# A minibinder against a DUF600 family protein

The starting design was a 71-residue minibinder that laid its strands and a long loop against a largely helical surface of its target, a DUF600 family protein from Propionibacteriaceae. Every structure and effect described here was predicted, and none was measured.

Target sequence: MDQKRRLQALENHLATMVREAREFADGDPSVEWIWLYLSMQDGVVVATPIYRVDGIVTGAEDLDQHLGTELDVSKLQALWRTFFDETEEVRSLLAASGEVPTRIIVSFDAQAERLEADFNDESIEDPELSFSEVADRWQQRLAETGDASA

Starting binder sequence: MRIRLLDLRIPSEFRIVLEVEEDGRRYLVIIDIERNPDRVLIFPAVFLIDPNNPRRLGRPKFFPFVYRKDN

Backbone model:
């Protein structure tokens, strides 16, 4: 596969996830930032959007508390299934090019509509935490520091 | 940590219901599992049980992930 085509396909999958995350928030203009937390170490995939709404960092499952809506678990699970599918496509594209990262952090400035991605190849494994708990800790650090480079 | 199995529903898409006790706190854990030939989708939902109102479940915390079967 052409490397240029592979990079474009990768970017399209990341952009799709950002679009789906925005639609999950009903395109609400109070959403200032969206991060995608995507990890894929040791055959375990964690994939979820994280939002900043009026200065508050929150996960998709708590977004209703900040947007004045009601939590819909079926819609939330559908969002995560979409994210798992898209992240597997990203992983597959990267595996074909020879190197699969342990974690990808996508940062989307909703006002500037600018997307950036950071790829990590160091282990994110923790002896006391599942990979889902590692993601939760990352979100907590983001909320405390404002710094996505944890 | 003490775990008591409360419910197990098995067809191919199934649910596990557990009560977990850790550090003096009780949790209801509901895990929805979807098995496919090449991967398993796992949707754990964790509810802290309020000892003053144990019949009302609050807002759960979710820990979704997929386990890929290594090919």

In the middle of the interface, binder Leu41, Phe43, Phe62 and Pro64 gathered around target Trp80 and Phe84. Binder Glu34, Arg39, Arg59, Lys61 and Arg68 formed salt bridges around them, while the backbone of binder Val66 and Arg68 hydrogen-bonded to that of target Val45 and Gly43. Each step altered the parent sequence, meaning the best binder up to that point, and was judged against it.

## The aromatic center

As a result of changing Phe43 to Tyr, predicted affinity fell sharply. The phenylalanine had rested against target Gln77, Trp80 and Phe84, and the variant could not be placed with confidence. Tyrosine adds only a hydroxyl, so the site may have lacked room for that group or a hydrogen-bond partner to offset its burial.

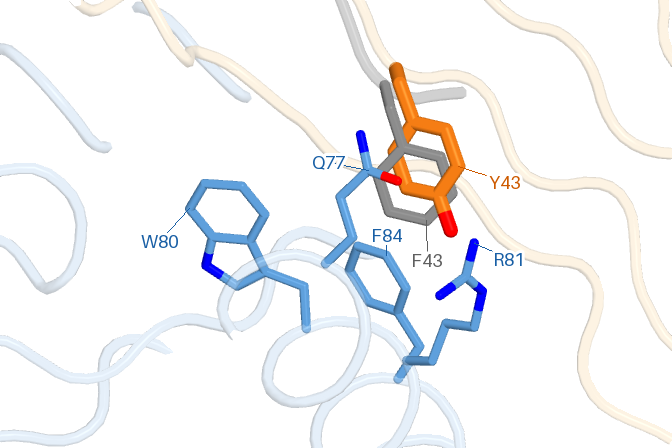
Phe43 to Tyr, overlaid on the parent pose, with the old side chain gray, the new one orange, and target Gln77, Trp80, Arg81 and Phe84 blue. Here and below, any dashes link polar atoms that lie close in one sampled model; some don't hold up in repeat predictions, and the text doesn't count them.

Changing Phe62 to Leu greatly destabilized the modelled complex, leaving no reliable pose. From its loop, the ring had touched target Glu61, Val73, Leu76 and Trp80. Leucine is also hydrophobic, but its smaller, branched side chain probably could not span the same surface.

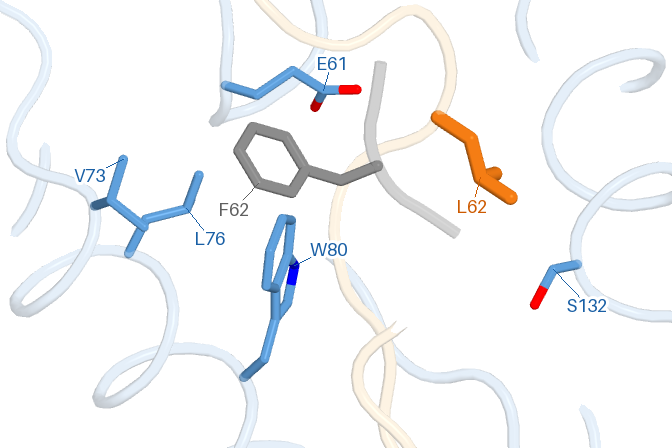
Phe62 to Leu, overlaid on the parent pose, among target Glu61, Val73, Leu76 and Trp80.

## Around target Asp85

A variant combining Arg39 to Met with Arg68 to Phe was predicted to associate far less readily than the parent sequence. Binder Arg39 had paired with target Asp85, and binder Arg68 with target Glu88. Neither replacement could form a salt bridge, and no convincing pose emerged, but the two effects could not be separated.

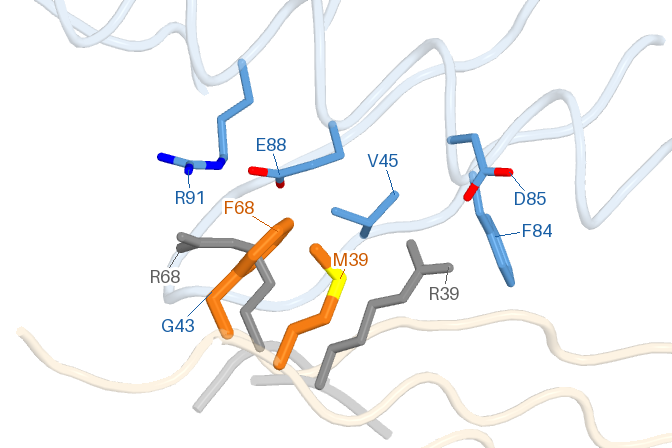
Arg39 to Met and Arg68 to Phe, with target Gly43, Val45, Phe84, Asp85, Glu88 and Arg91.

For Arg39 to Tyr alone, computed affinity was much lower than for the parent sequence, and the binder's position became uncertain. Tyrosine can donate a hydrogen bond, but a neutral hydroxyl was apparently a poor replacement for arginine opposite target Asp85.

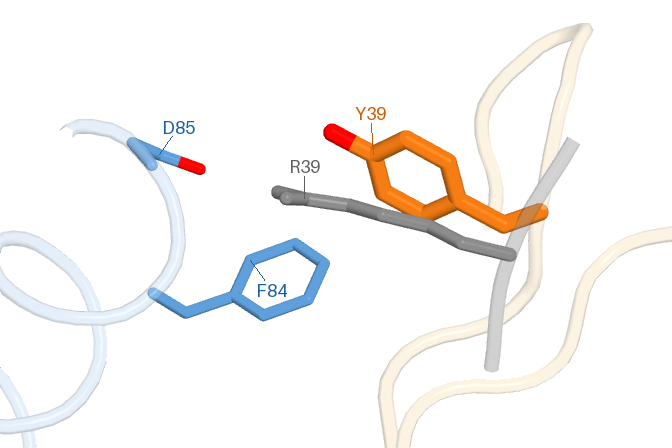
Arg39 to Tyr beside target Phe84 and Asp85.

Against the parent sequence, the Arg39 to Trp variant was expected to be much the weaker binder. It too lacked a dependable pose. Although target Phe84 lay nearby, a large ring seemingly offered nothing to compensate for the salt bridge.

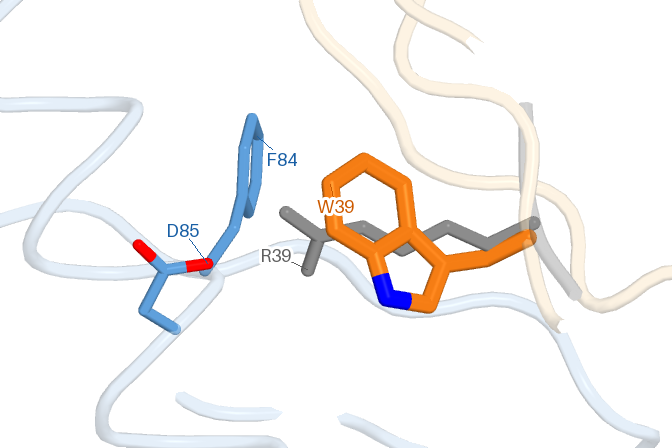
Arg39 to Trp beside target Phe84 and Asp85.

With Asp32 to Pro and Arg39 to Gly together, predicted affinity dropped steeply, and the model settled on no clear arrangement. Binder Asp32 had only grazed target Gln77. Proline removes a backbone hydrogen-bond donor and glycine adds flexibility, so either might have disturbed its strand, on top of the lost pairing with target Asp85.

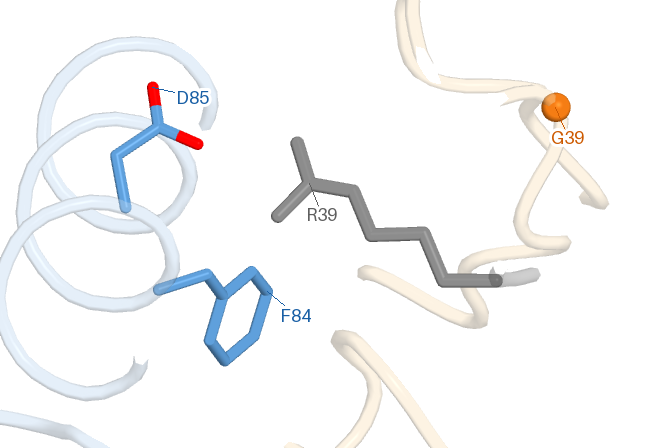
Arg39 to Gly, overlaid on the parent pose, near target Phe84 and Asp85.

## The strand beside target Gly43

The substitution of Tyr67 to Val stabilized the modelled complex and was carried forward. Tyrosine had brushed target Gly43 and Val44, and valine brushed only the glycine, so the contacts did not explain the gain. Valine's preference for strand conformations may have steadied the neighboring binder residues that bonded to the target's backbone.

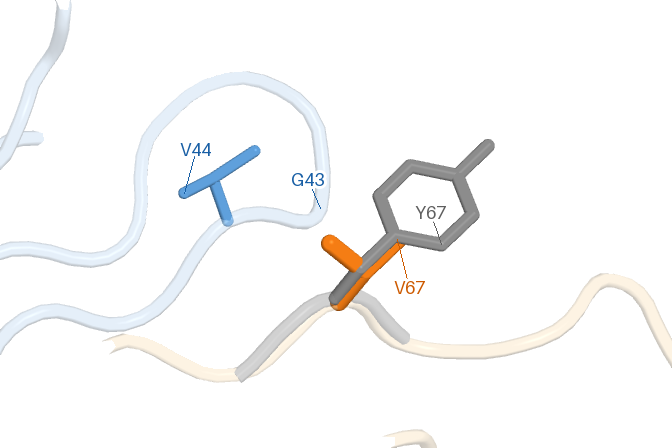
Tyr67 to Val next to target Gly43 and Val44.

## The polar rim

The Arg59 to Glu variant was predicted to associate much less readily than the parent sequence. Arginine had formed salt bridges with target Asp62 and Asp64, hydrogen-bonded to the backbone of target Glu61 and leaned on target Gln65. The variant had no trustworthy pose, plausibly because this acidic patch repelled the new carboxylate.

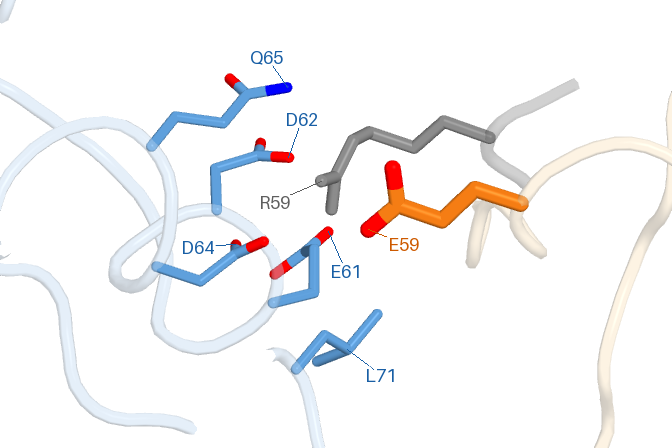
Arg59 to Glu, overlaid on the parent pose, with target Glu61, Asp62, Asp64 and Gln65.

For Asn36 to Arg, computed affinity was far below that of the parent sequence, and the binder could not be reliably positioned. The asparagine had made no persistent contact with the target, so no lost interaction accounted for the result.

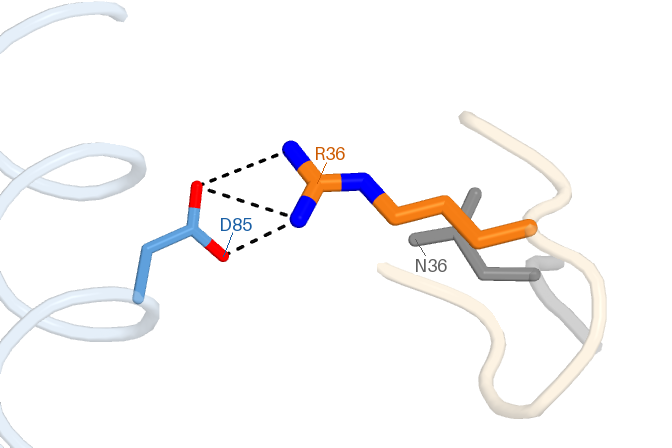
Asn36 to Arg near target Asp85.

Compared with the parent sequence, the Glu34 to Asn variant was expected to bind far more weakly. Glutamate had lain against target Arg81 and formed a salt bridge with it. Shorter and uncharged, asparagine could probably do neither well, and the complex was left poorly defined.

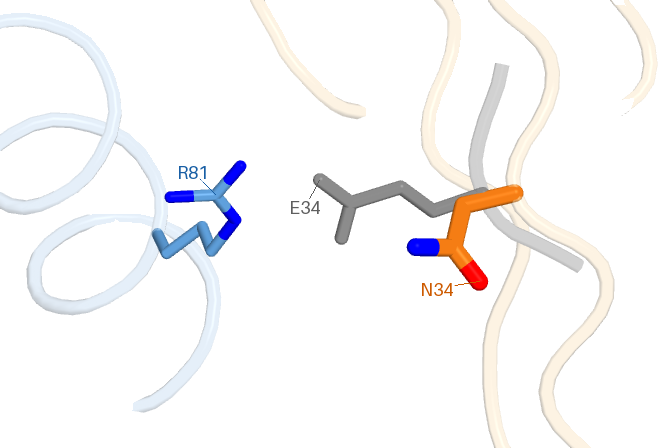
Glu34 to Asn, overlaid on the parent pose, opposite target Arg81.

As a result of changing Asn36 to Arg and Val66 to Gln together, predicted affinity increased, and both substitutions entered the parent sequence. Binder Gln66 kept the backbone bond to target Val45 and the contact with target Phe84, while adding packing against that valine and a hydrogen bond to target Glu88. Binder Arg36 paired with target Asp85, though close to the like charge of target Arg81.

Elsewhere, binder Arg39 came to rest on target Glu88, which also acquired an acidic neighbor in binder Asp38. Binder Lys61 lost its salt bridge to target Asp136, binder Phe63 its packing on target Glu133, and binder Pro64 its backbone bond to target Ser132. Since the arginine alone had fared badly in the same background, the glutamine probably made the difference, either directly or by allowing the arginine to fit.

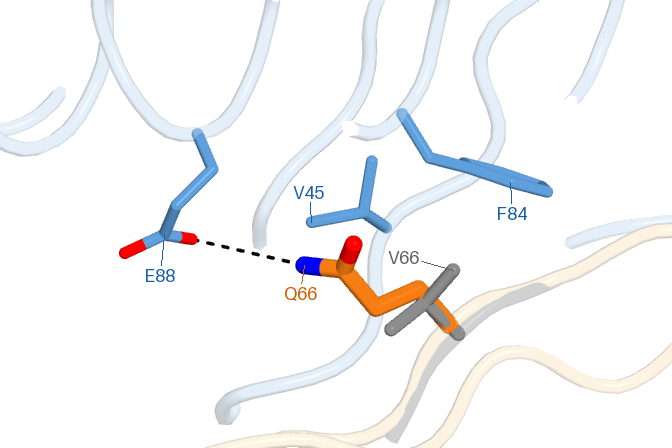
Val66 to Gln with target Val45, Phe84 and Glu88.

## The hydrophobic face and its borders

Changing Phe43 to Gln strongly destabilized the modelled complex. The ring had packed against target Gln77, Trp80, Arg81 and Phe84, whereas glutamine merely skimmed the first three, and binder Gln66 also lost its packing on target Val45. Taken with the tyrosine result, this suggested a site suited to a wholly nonpolar ring.

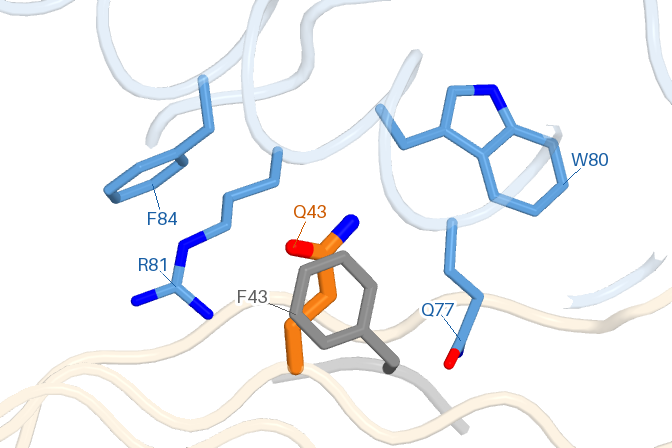
Phe43 to Gln among target Gln77, Trp80, Arg81 and Phe84.

The variant carrying Glu34 to Arg and Phe65 to Val was predicted to associate far less readily than the parent sequence, and it found no clear pose. The charge reversal probably turned attraction to target Arg81 into repulsion. Binder Phe65 had made only glancing contacts, but its replacement could also have contributed.

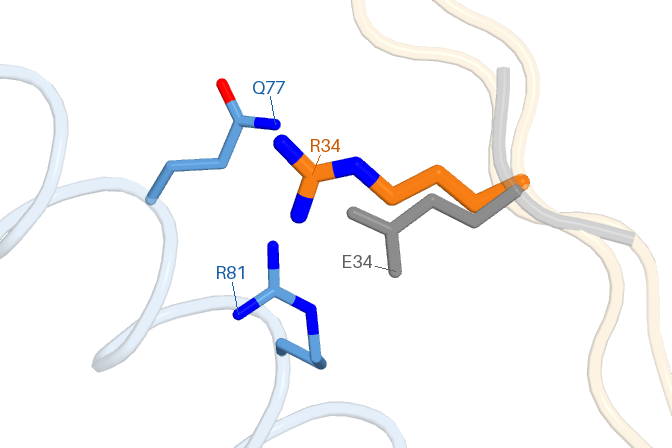
Glu34 to Arg, overlaid on the parent pose, with target Gln77 and Arg81.

For Phe63 to Asp with Arg68 to Glu, computed affinity was much lower, and the placement was unreliable. Binder Phe63 had scarcely reached target Ser132. Binder Arg68 had paired with target Glu88 while lying against target Arg91, so a glutamate might have exchanged one repulsion for another. The step did not isolate either substitution.

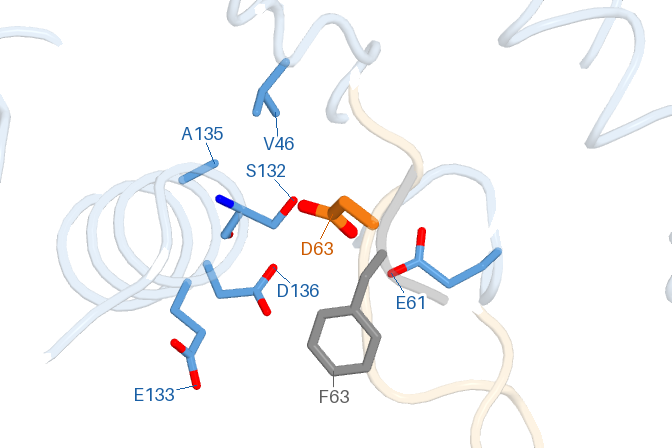
Phe63 to Asp, overlaid on the parent pose, near target Val46, Glu61, Ser132, Glu133 and Asp136.

Relative to the parent sequence, the variant with Arg39 to Lys and Phe62 to His was expected to be a far weaker binder, and its pose was unresolved. Lysine kept the charge but lacked arginine's forked hydrogen-bonding group for target Asp85. Histidine kept a ring, but a smaller, more polar one for target Val73, Leu76 and Trp80. Either difference might have been responsible.

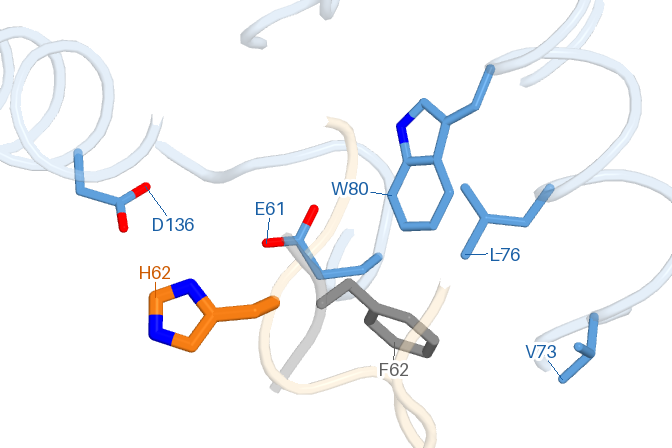
Phe62 to His with target Glu61, Val73, Leu76, Trp80 and Asp136.

On changing Arg39 to Glu and Phe43 to Tyr, predicted affinity decreased greatly, and no credible pose remained. The glutamate would have faced a like charge in target Asp85, while the tyrosine repeated a substitution that had already fared poorly alone.

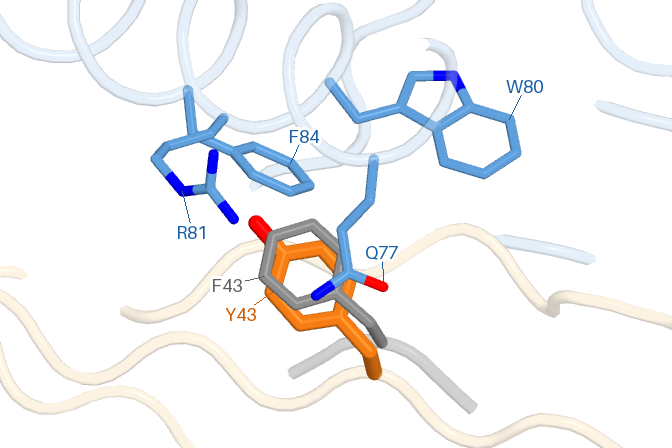
Phe43 to Tyr, overlaid on the parent pose, against target Gln77, Trp80, Arg81 and Phe84.

## Strand positions near target Val45 and Val73

The substitution of Phe65 to Ile severely destabilized the modelled complex and left its geometry in doubt. The ring's light contacts with target Val44, Val45, Val46, Phe84 and Ser132 hardly explained so large an effect. It may instead have supported the binder's own conformation.

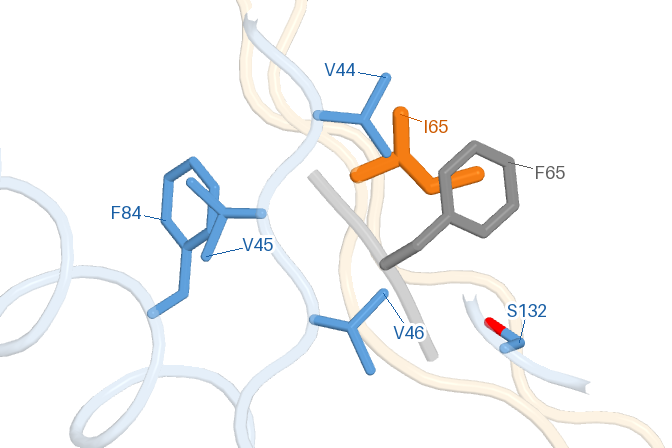
Phe65 to Ile beside target Val44, Val45, Val46, Phe84 and Ser132.

The variant combining Phe47 to Tyr with Leu48 to Pro was predicted to associate more readily than the parent sequence, and it became the new parent. Neither position had been in steady contact before. Binder Tyr47 now grazed target Val73, binder Pro48 made no lasting contact, and binder Pro60 settled against target Leu71. A small shift of the binder's loop may have helped, but neither substitution could be credited alone.

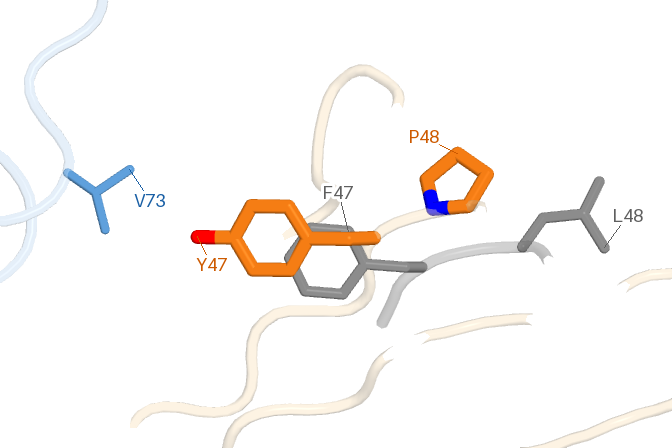
Phe47 to Tyr and Leu48 to Pro, with target Val73.

For Phe65 to Ile with Gln66 to Ile, computed affinity was far lower than for the parent sequence, with no well-defined pose. Isoleucine could not reproduce the glutamine's hydrogen bond to target Glu88. However, Phe65 to Ile had been very damaging by itself, so the cost of losing that bond remained unknown.

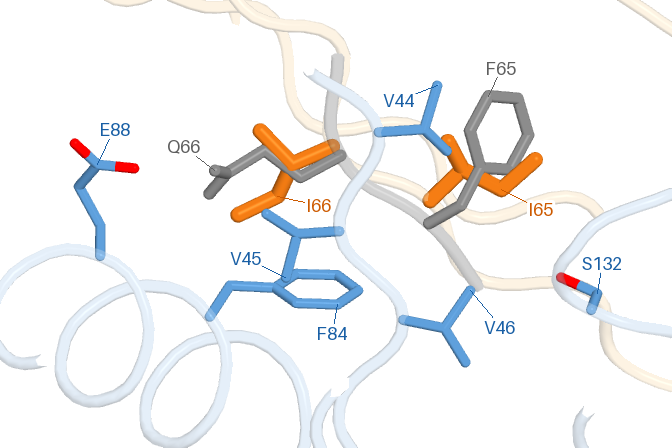
Phe65 to Ile and Gln66 to Ile, with target Val44, Val45, Val46, Phe84, Glu88 and Ser132.

## The interface as a whole

The best design carried Asn36 to Arg, Phe47 to Tyr, Leu48 to Pro, Val66 to Gln and Tyr67 to Val. It was predicted to bind far better than the starting design, through a confidently modelled interface.

Final binder sequence: MRIRLLDLRIPSEFRIVLEVEEDGRRYLVIIDIERRPDRVLIFPAVYPIDPNNPRRLGRPKFFPFQVRKDN

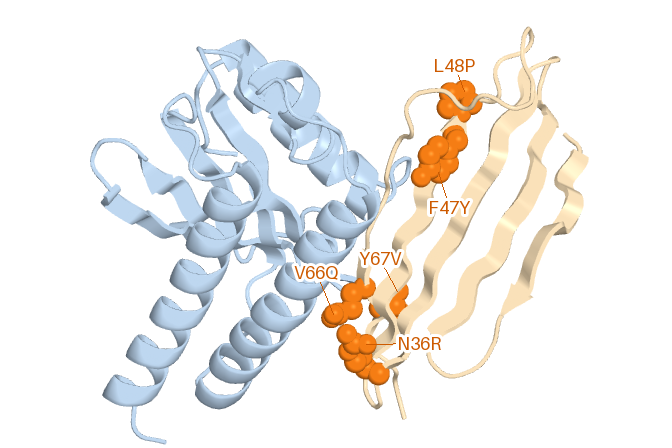
The whole final complex, with the target pale blue, the binder pale orange and the side chains that differ from the start as orange spheres.

The predictions favored phenylalanine at binder positions 43 and 62, covering the surface around target Trp80, with binder Leu41 and Pro64 alongside. Around this center they favored complementary charges: binder Glu34 for target Arg81, binder Arg39 for target Asp85, and binder Arg59 for target Asp62 and Asp64. Binder Arg68 opposite target Glu88 fitted the same pattern, although it was never varied alone.

Along the strand that paired with the target's backbone, the preferred binder residues were Phe65, Gln66 and Val67. Binder Arg36 was favored only in company with Gln66, and binder Tyr47 and Pro48 were assessed only as a pair. The predictions argued against shrinking the central rings or making them more polar, against neutralizing or reversing the salt-bridging charges, and against assuming that a lightly contacting residue such as binder Phe65 was free to change.